Nanobody edits at a helical site on a globin-sensor protein

A phenylalanine sat at the centre of the modelled site on this target, a globin-sensor domain-containing protein from Paenibacillaceae, with aliphatic side chains and aspartates close by on the same helix. All structures and outcomes here were computed from predicted interfaces, not measured.

Target sequence: MPKLRNSTIKKHLNNLTKEELEAEVLNLAKKYPIIQEHYFSVLFPDQVEVLSKYKKIIEKEFGYRKGEILRYPIIKKAIKDFSNVSNNKEQIAEIMVFTVECGVDFTLSFGDIGQKFYHTIASIYEQALKHIVDNQLEEKFVDRCNKLMQRSLNIGWGFGFDMIDLYSVYLGHMDEEDLE

Starting nanobody: QVQLQESGGGLVQAGGSLRLSCAASGGTSSIYLMGWFRQAPGKEREFVAASLWSSSSTYYADSVRGRFTISRDNAKNTVYLEMNSLKPEDTAVYYCAARDRRSRGESIAERGIFWGQGTQVTVSS

The nanobody surrounded that ring, target Phe161, with Leu33, Phe37, Ala50, Ala97, Arg99 and Ile113. Each variant was made from and compared with the incumbent, the best design so far. Edited residues always belong to the nanobody, and their contact partners to the target.

The first variant combined Leu52 to Thr, Ser56 to Arg, Tyr59 to Asp and Ile108 to Phe. In CDR2, Tyr59 had rested against target Met149, Leu153 and Ile164. Computed binding went down sharply, and no reliable pose emerged. A carboxylate probably suited that hydrophobic patch poorly, though the other edits may have contributed.

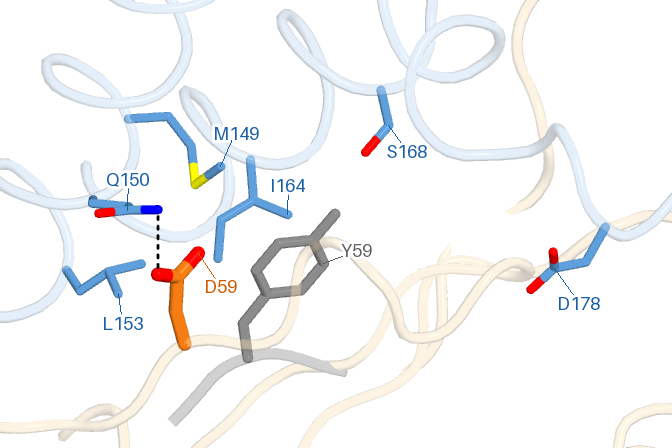
Tyr59 to Asp near target Met149, Leu153 and Ile164, with the old side chain gray, the new one orange and target residues blue. Only one of the repeated predictions is pictured each time, with dashes for its possible hydrogen bonds; only those that persist from model to model count as bonds in the text.

Next came Tyr32 to Leu, Leu33 to Tyr, Ser57 to Ile and Gly105 to Glu. In CDR1, Tyr32 had hydrogen-bonded to the backbone of target Val169, while Leu33 touched Phe161, Ile164 and Asp165. The variant ranked far lower and could not be placed confidently. Leucine's side chain cannot make that bond, and tyrosine at 33 may have been too bulky.

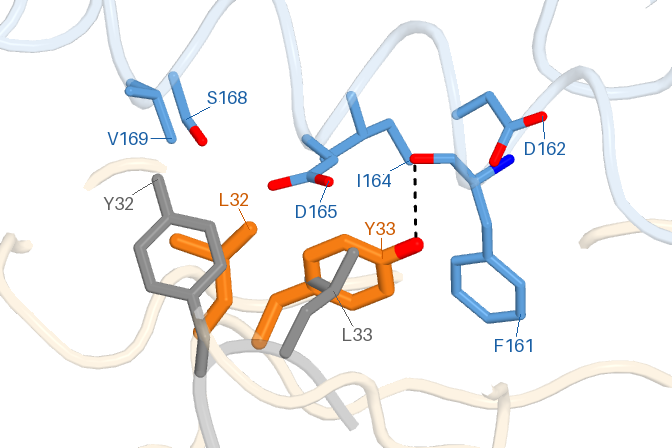
Leu33 to Tyr and Tyr32 to Leu, with target Phe161, Asp165 and Val169.

Leu33 to Val and Leu52 to Ile came with Ser57 to Asn and Arg102 to Gln. Leu52 had touched target Ser168, and Arg102 had touched Asp165. This was a poorer predicted binder. In a shifted pose, Ile52 added Ile164, but Val33 kept only Phe161 and Gln102 had no steady partner. Valine may have been too short to span leucine's contacts.

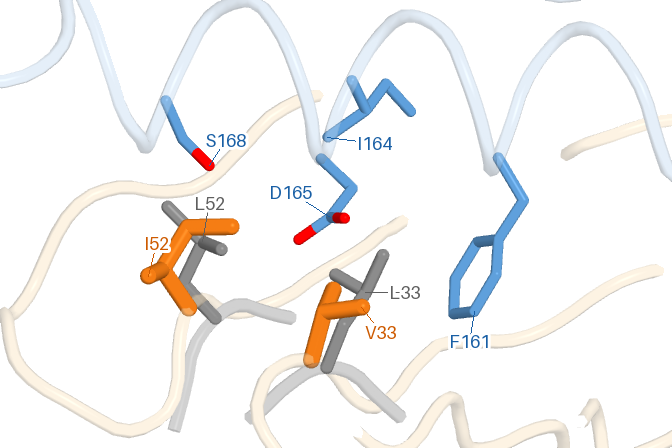
Leu33 to Val and Leu52 to Ile, with target Phe161, Ile164 and Ser168.

Another variant carried Met34 to Phe, Ala98 to Val, Arg99 to Glu and Ser107 to His. Arg99, in CDR3, had formed salt bridges with target Asp162 and Asp165. The modelled interface deteriorated. Although His107 reached target His119, Glu99 lost the bridges and put a negative charge beside Asp162, the likeliest cost.

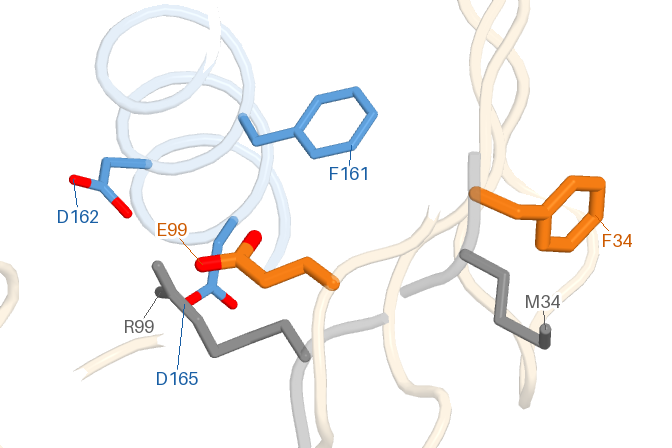
Arg99 to Glu and Met34 to Phe, with target Phe161, Asp162 and Asp165.

Ala50 to Tyr, Ser56 to Asn, Tyr59 to Ile and Ala98 to Phe followed. Ala50 had sat against target Phe161, which Ala98 only grazed. The set was predicted to be strongly deleterious, with no dependable pose. Rings in place of methyl groups may have crowded Phe161 out.

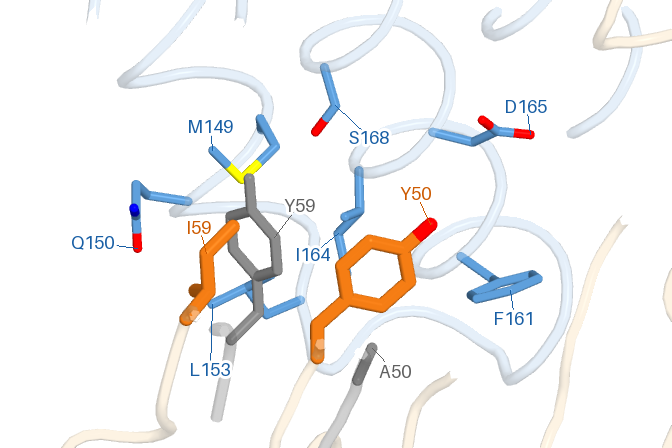
Tyr59 to Ile and Ala50 to Tyr, with target Met149, Leu153 and Phe161.

Leu33 to Phe and Leu52 to Phe were tried with Ser56 to Asp and Ile108 to Val. The leucines had lined the target helix from Phe161 to Ser168, and Ile108 had touched Ala122, Asp162 and Leu166. Computed binding fell steeply. The pose was too uncertain to read, but the larger rings might have held the helix away.

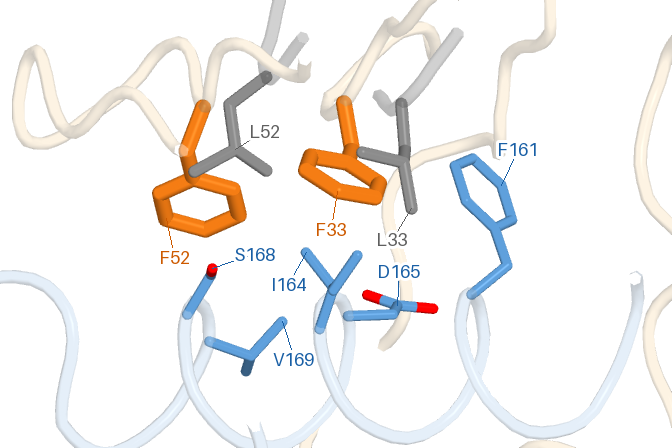
Leu33 to Phe and Leu52 to Phe, with target Phe161, Ile164 and Ser168.

The next set was Ala50 to Phe, Tyr59 to Met, Ala97 to Val and Arg104 to Tyr. Both alanines had bordered target Phe161, and Arg104 had paired with Asp134. It ranked far lower, without a trustworthy pose. Crowding around Phe161 and loss of the salt bridge were both plausible causes.

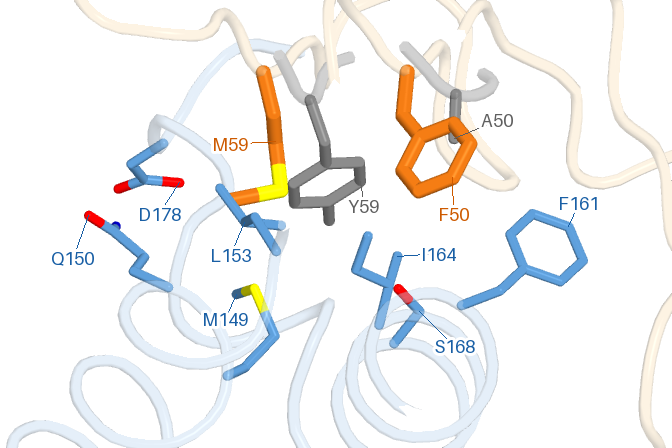
Tyr59 to Met and Ala50 to Phe, with target Met149, Phe161 and Ile164.

Leu33 to Gln, Ser56 to Gly, Ser57 to Asp and Arg99 to Asn went in together. The serines had made little contact, whereas Leu33 and Arg99 both met target Phe161 and Asp165. This was a much poorer predicted binder with no settled placement, perhaps because it gave up both hydrophobic cover and positive charge.

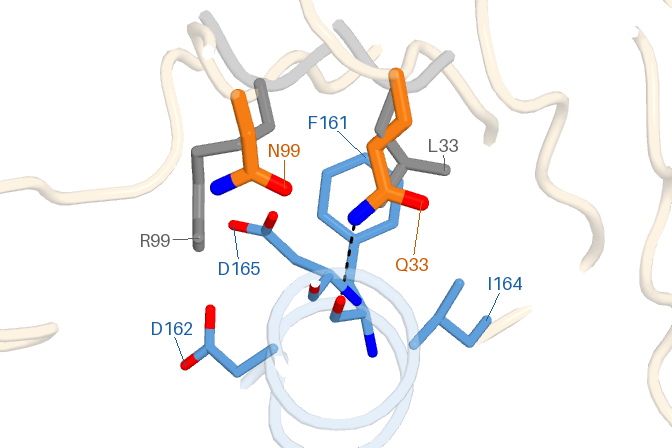
Leu33 to Gln and Arg99 to Asn, with target Phe161, Asp162 and Asp165.

Then came Gly35 to Tyr, Tyr59 to Trp, Gly105 to Ala and Ile113 to Arg. Ile113 had leaned on target Phe161, and Tyr59 on the patch around Leu153. Computed binding went down. The pose moved: Tyr35 met Phe161, Arg113 bridged to Asp165, and Trp59 traded Leu153 for Gln150 and Tyr167. However, nanobody positions 33, 50 and 113 all lost Phe161, which probably outweighed the gains.

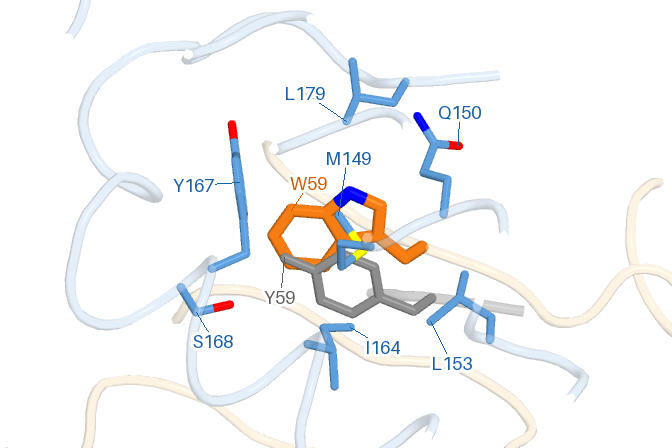
Tyr59 to Trp, with target Met149, Gln150, Leu153, Ile164 and Tyr167.

Leu33 to Ala, Leu52 to Tyr, Arg99 to Gln and Ile108 to Asn all changed residues that had touched the target's Phe161 helix. The modelled interface deteriorated severely, leaving no credible pose. Reduced aliphatic contact and missing salt bridges could each have played a part.

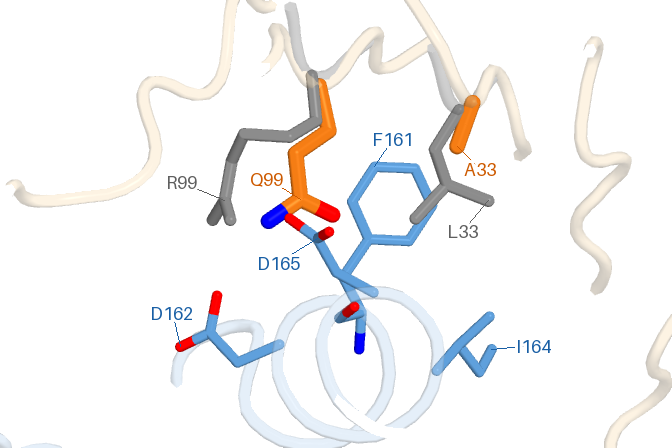
Arg99 to Gln and Leu33 to Ala, with target Phe161, Asp162 and Asp165.

Tyr32 to Val, Gly35 to Tyr, Ser56 to Asn and Tyr59 to Phe made up another variant. Tyr32 had touched target Asp165 and Val169, and Gly35 had skimmed Phe161. It ranked far lower and its placement was uncertain. Phe59 lacked only a hydroxyl, but the accompanying edits made it impossible to tell whether that group mattered.

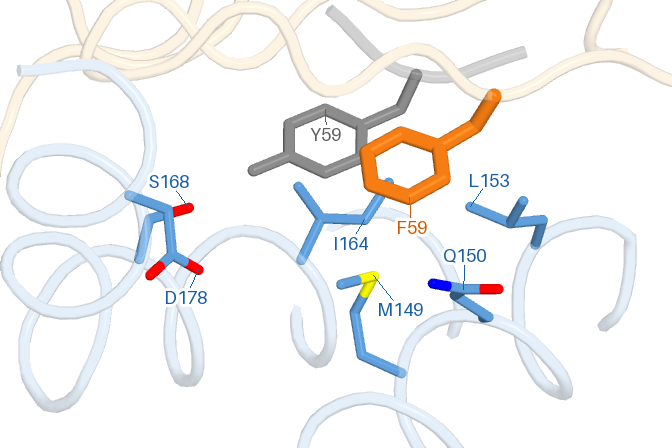
Tyr59 to Phe, with target Met149, Leu153 and Ile164.

Tyr59 to Leu was combined with Ala97 to Leu, Arg102 to Phe and Ile108 to Met. Ala97 had adjoined target Phe161, and Arg102 had lain against Asp165. The combination was predicted to be highly deleterious. No reliable contacts were available to explain it, although Leu97 may have taken space that Phe161 needed.

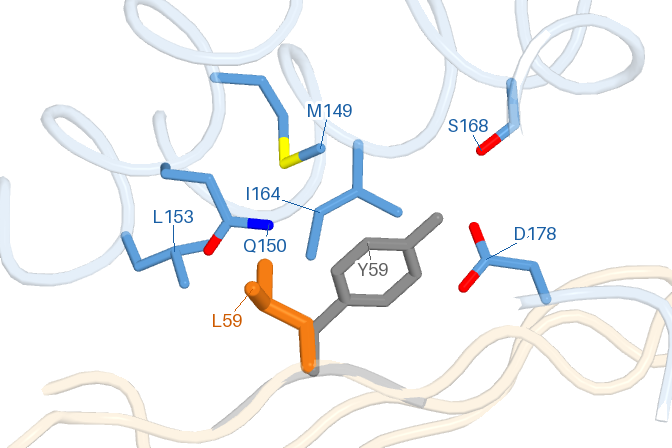
Tyr59 to Leu, with target Met149, Leu153 and Ile164.

Next were Tyr32 to Asn, Met34 to Val, Ser56 to Pro and Ala109 to Val. Tyr32 had contacted target Asp165 and Val169, while the others only brushed Phe161, Leu179 and His119, respectively. Computed binding went up, and all four edits passed into the new incumbent. Asn32 hydrogen-bonded to Asp165, Val109 settled against His119 and Ala122, and the backbone of nanobody Ile108 gained a hydrogen bond to target Glu126. A polar partner for the aspartate and a better seated CDR3 probably helped, though neither was isolated.

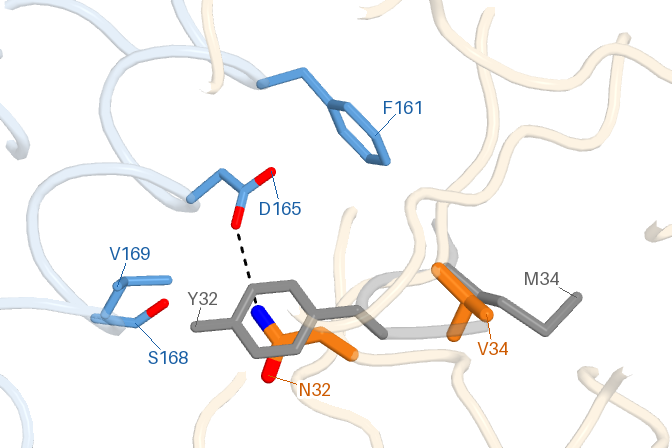
Tyr32 to Asn and Met34 to Val, with target Phe161, Asp165 and Val169.

On that background came Leu33 to Asn, Arg99 to Thr, Ile108 to Gln and Ile113 to Arg. In the incumbent, Ile108 lay against target Asp165, Leu166 and Val169, and Leu33 and Ile113 flanked Phe161. The variant was a far poorer predicted binder, lacking a convincing pose. Polar replacements likely suited these largely nonpolar contacts badly, and threonine could not supply the salt bridges.

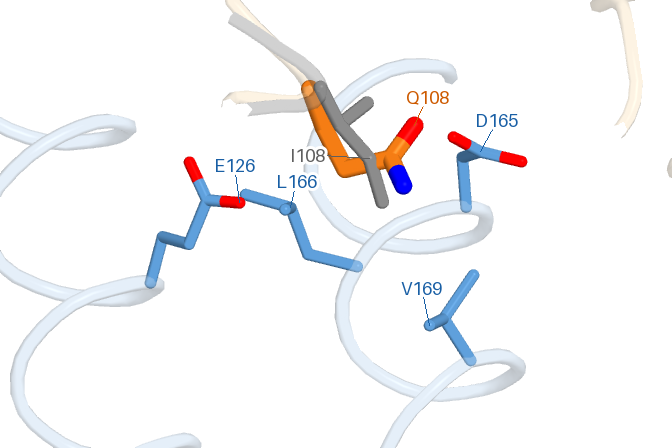
Ile108 to Gln, with target Glu126, Asp165, Leu166 and Val169.

Leu33 to Asn was also tried with Tyr59 to Ser, Arg102 to His and Ser107 to Gly. Ser107 had hydrogen-bonded to target Glu126, and Leu33 and Tyr59 had shared Ile164. Computed binding dropped a long way. In an altered pose, Asn33 hydrogen-bonded to Asp165 and Ser168, and His102 to Asp165, but Ser59 and Gly107 hardly reached the target. The new bonds apparently could not replace the lost hydrophobic packing.

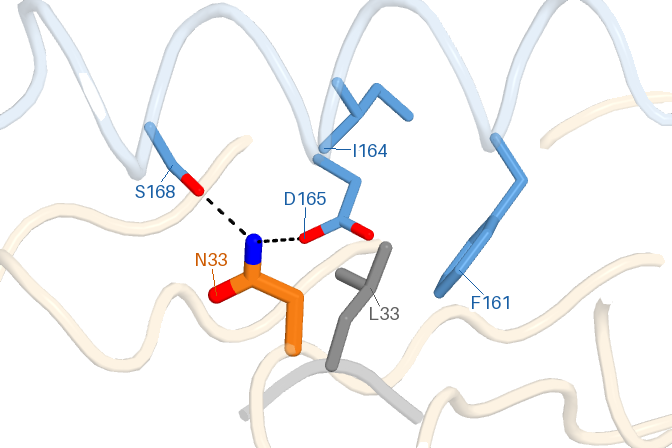
Leu33 to Asn, with target Phe161, Ile164, Asp165 and Ser168.

Another variant joined Ser55 to Gly, Arg99 to Lys, Arg102 to Pro and Ile108 to Val. Arg99 had bridged target Asp162 and Asp165, Ile108 had lain by Leu166 and Val169, and Ser55 and Arg102 had made only glancing contact. The modelled interface improved, and these edits were kept. Lys99 retained the bridges and touched Phe161, Pro102 rested on Val169, and Val108 added Tyr170, which nanobody Arg104 released. Nanobody Asn32 gained a hydrogen bond to target Ser168, and nanobody Val109 gained a backbone bond to Glu126 and contact with Leu166. CDR3 seemed to fit more closely while keeping its charge at 99. Val108 had also appeared in a much lower-ranked variant, so the credit belonged to the set.

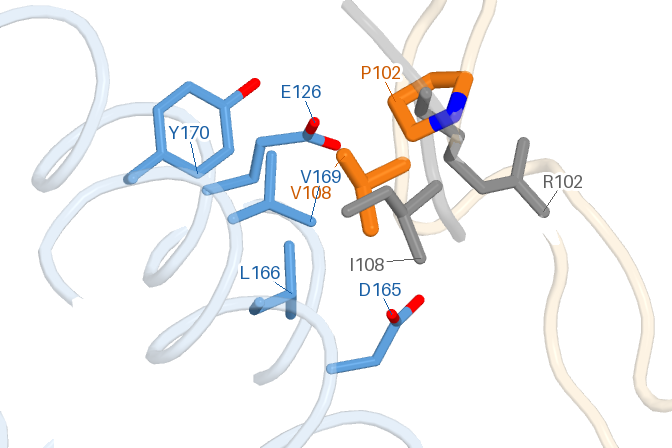
Ile108 to Val and Arg102 to Pro, with target Glu126, Leu166, Val169 and Tyr170.

That design was the best overall and ranked far higher than the start, with a moderately confident predicted interface. It carried Asn32, Val34, Gly55, Pro56, Lys99, Pro102, Val108 and Val109.

Final nanobody: QVQLQESGGGLVQAGGSLRLSCAASGGTSSINLVGWFRQAPGKEREFVAASLWSGPSTYYADSVRGRFTISRDNAKNTVYLEMNSLKPEDTAVYYCAAKDRPSRGESVVERGIFWGQGTQVTVSS

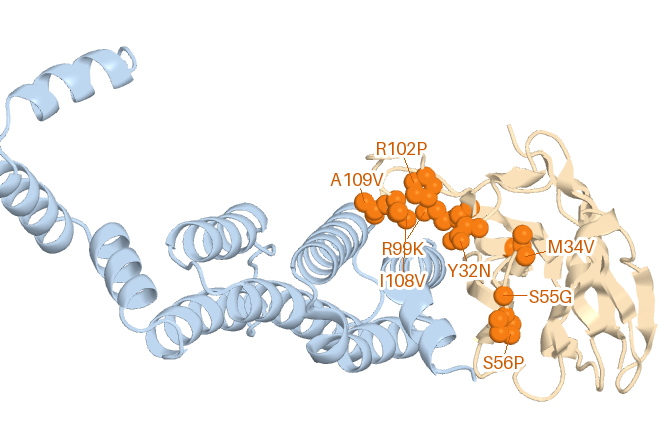
The whole final complex, with the target pale blue, the nanobody pale orange and side chains that differ from the start as orange spheres.

The predictions favored a hydrophobic pocket for target Phe161, formed by nanobody Leu33, Phe37 and Ile113, with small alanines at 50 and 97. Beside it, they favored nanobody Tyr59 and Phe47 over target Leu153 and Ile164, and Leu52 against Ser168. Target Asp162 and Asp165 were best matched by Lys or Arg at 99, with Asn32 offering hydrogen bonds nearby. In CDR3, the preferred design had compact nonpolar residues at 102, 108 and 109 and backbone hydrogen bonds to target Glu126.

The predictions argued against adding bulk around Phe161, removing the positive charge at 99, making 108 or 113 polar, or replacing Leu33, Leu52 or Tyr59. Because every edit came in a group, each of these preferences remains an inference.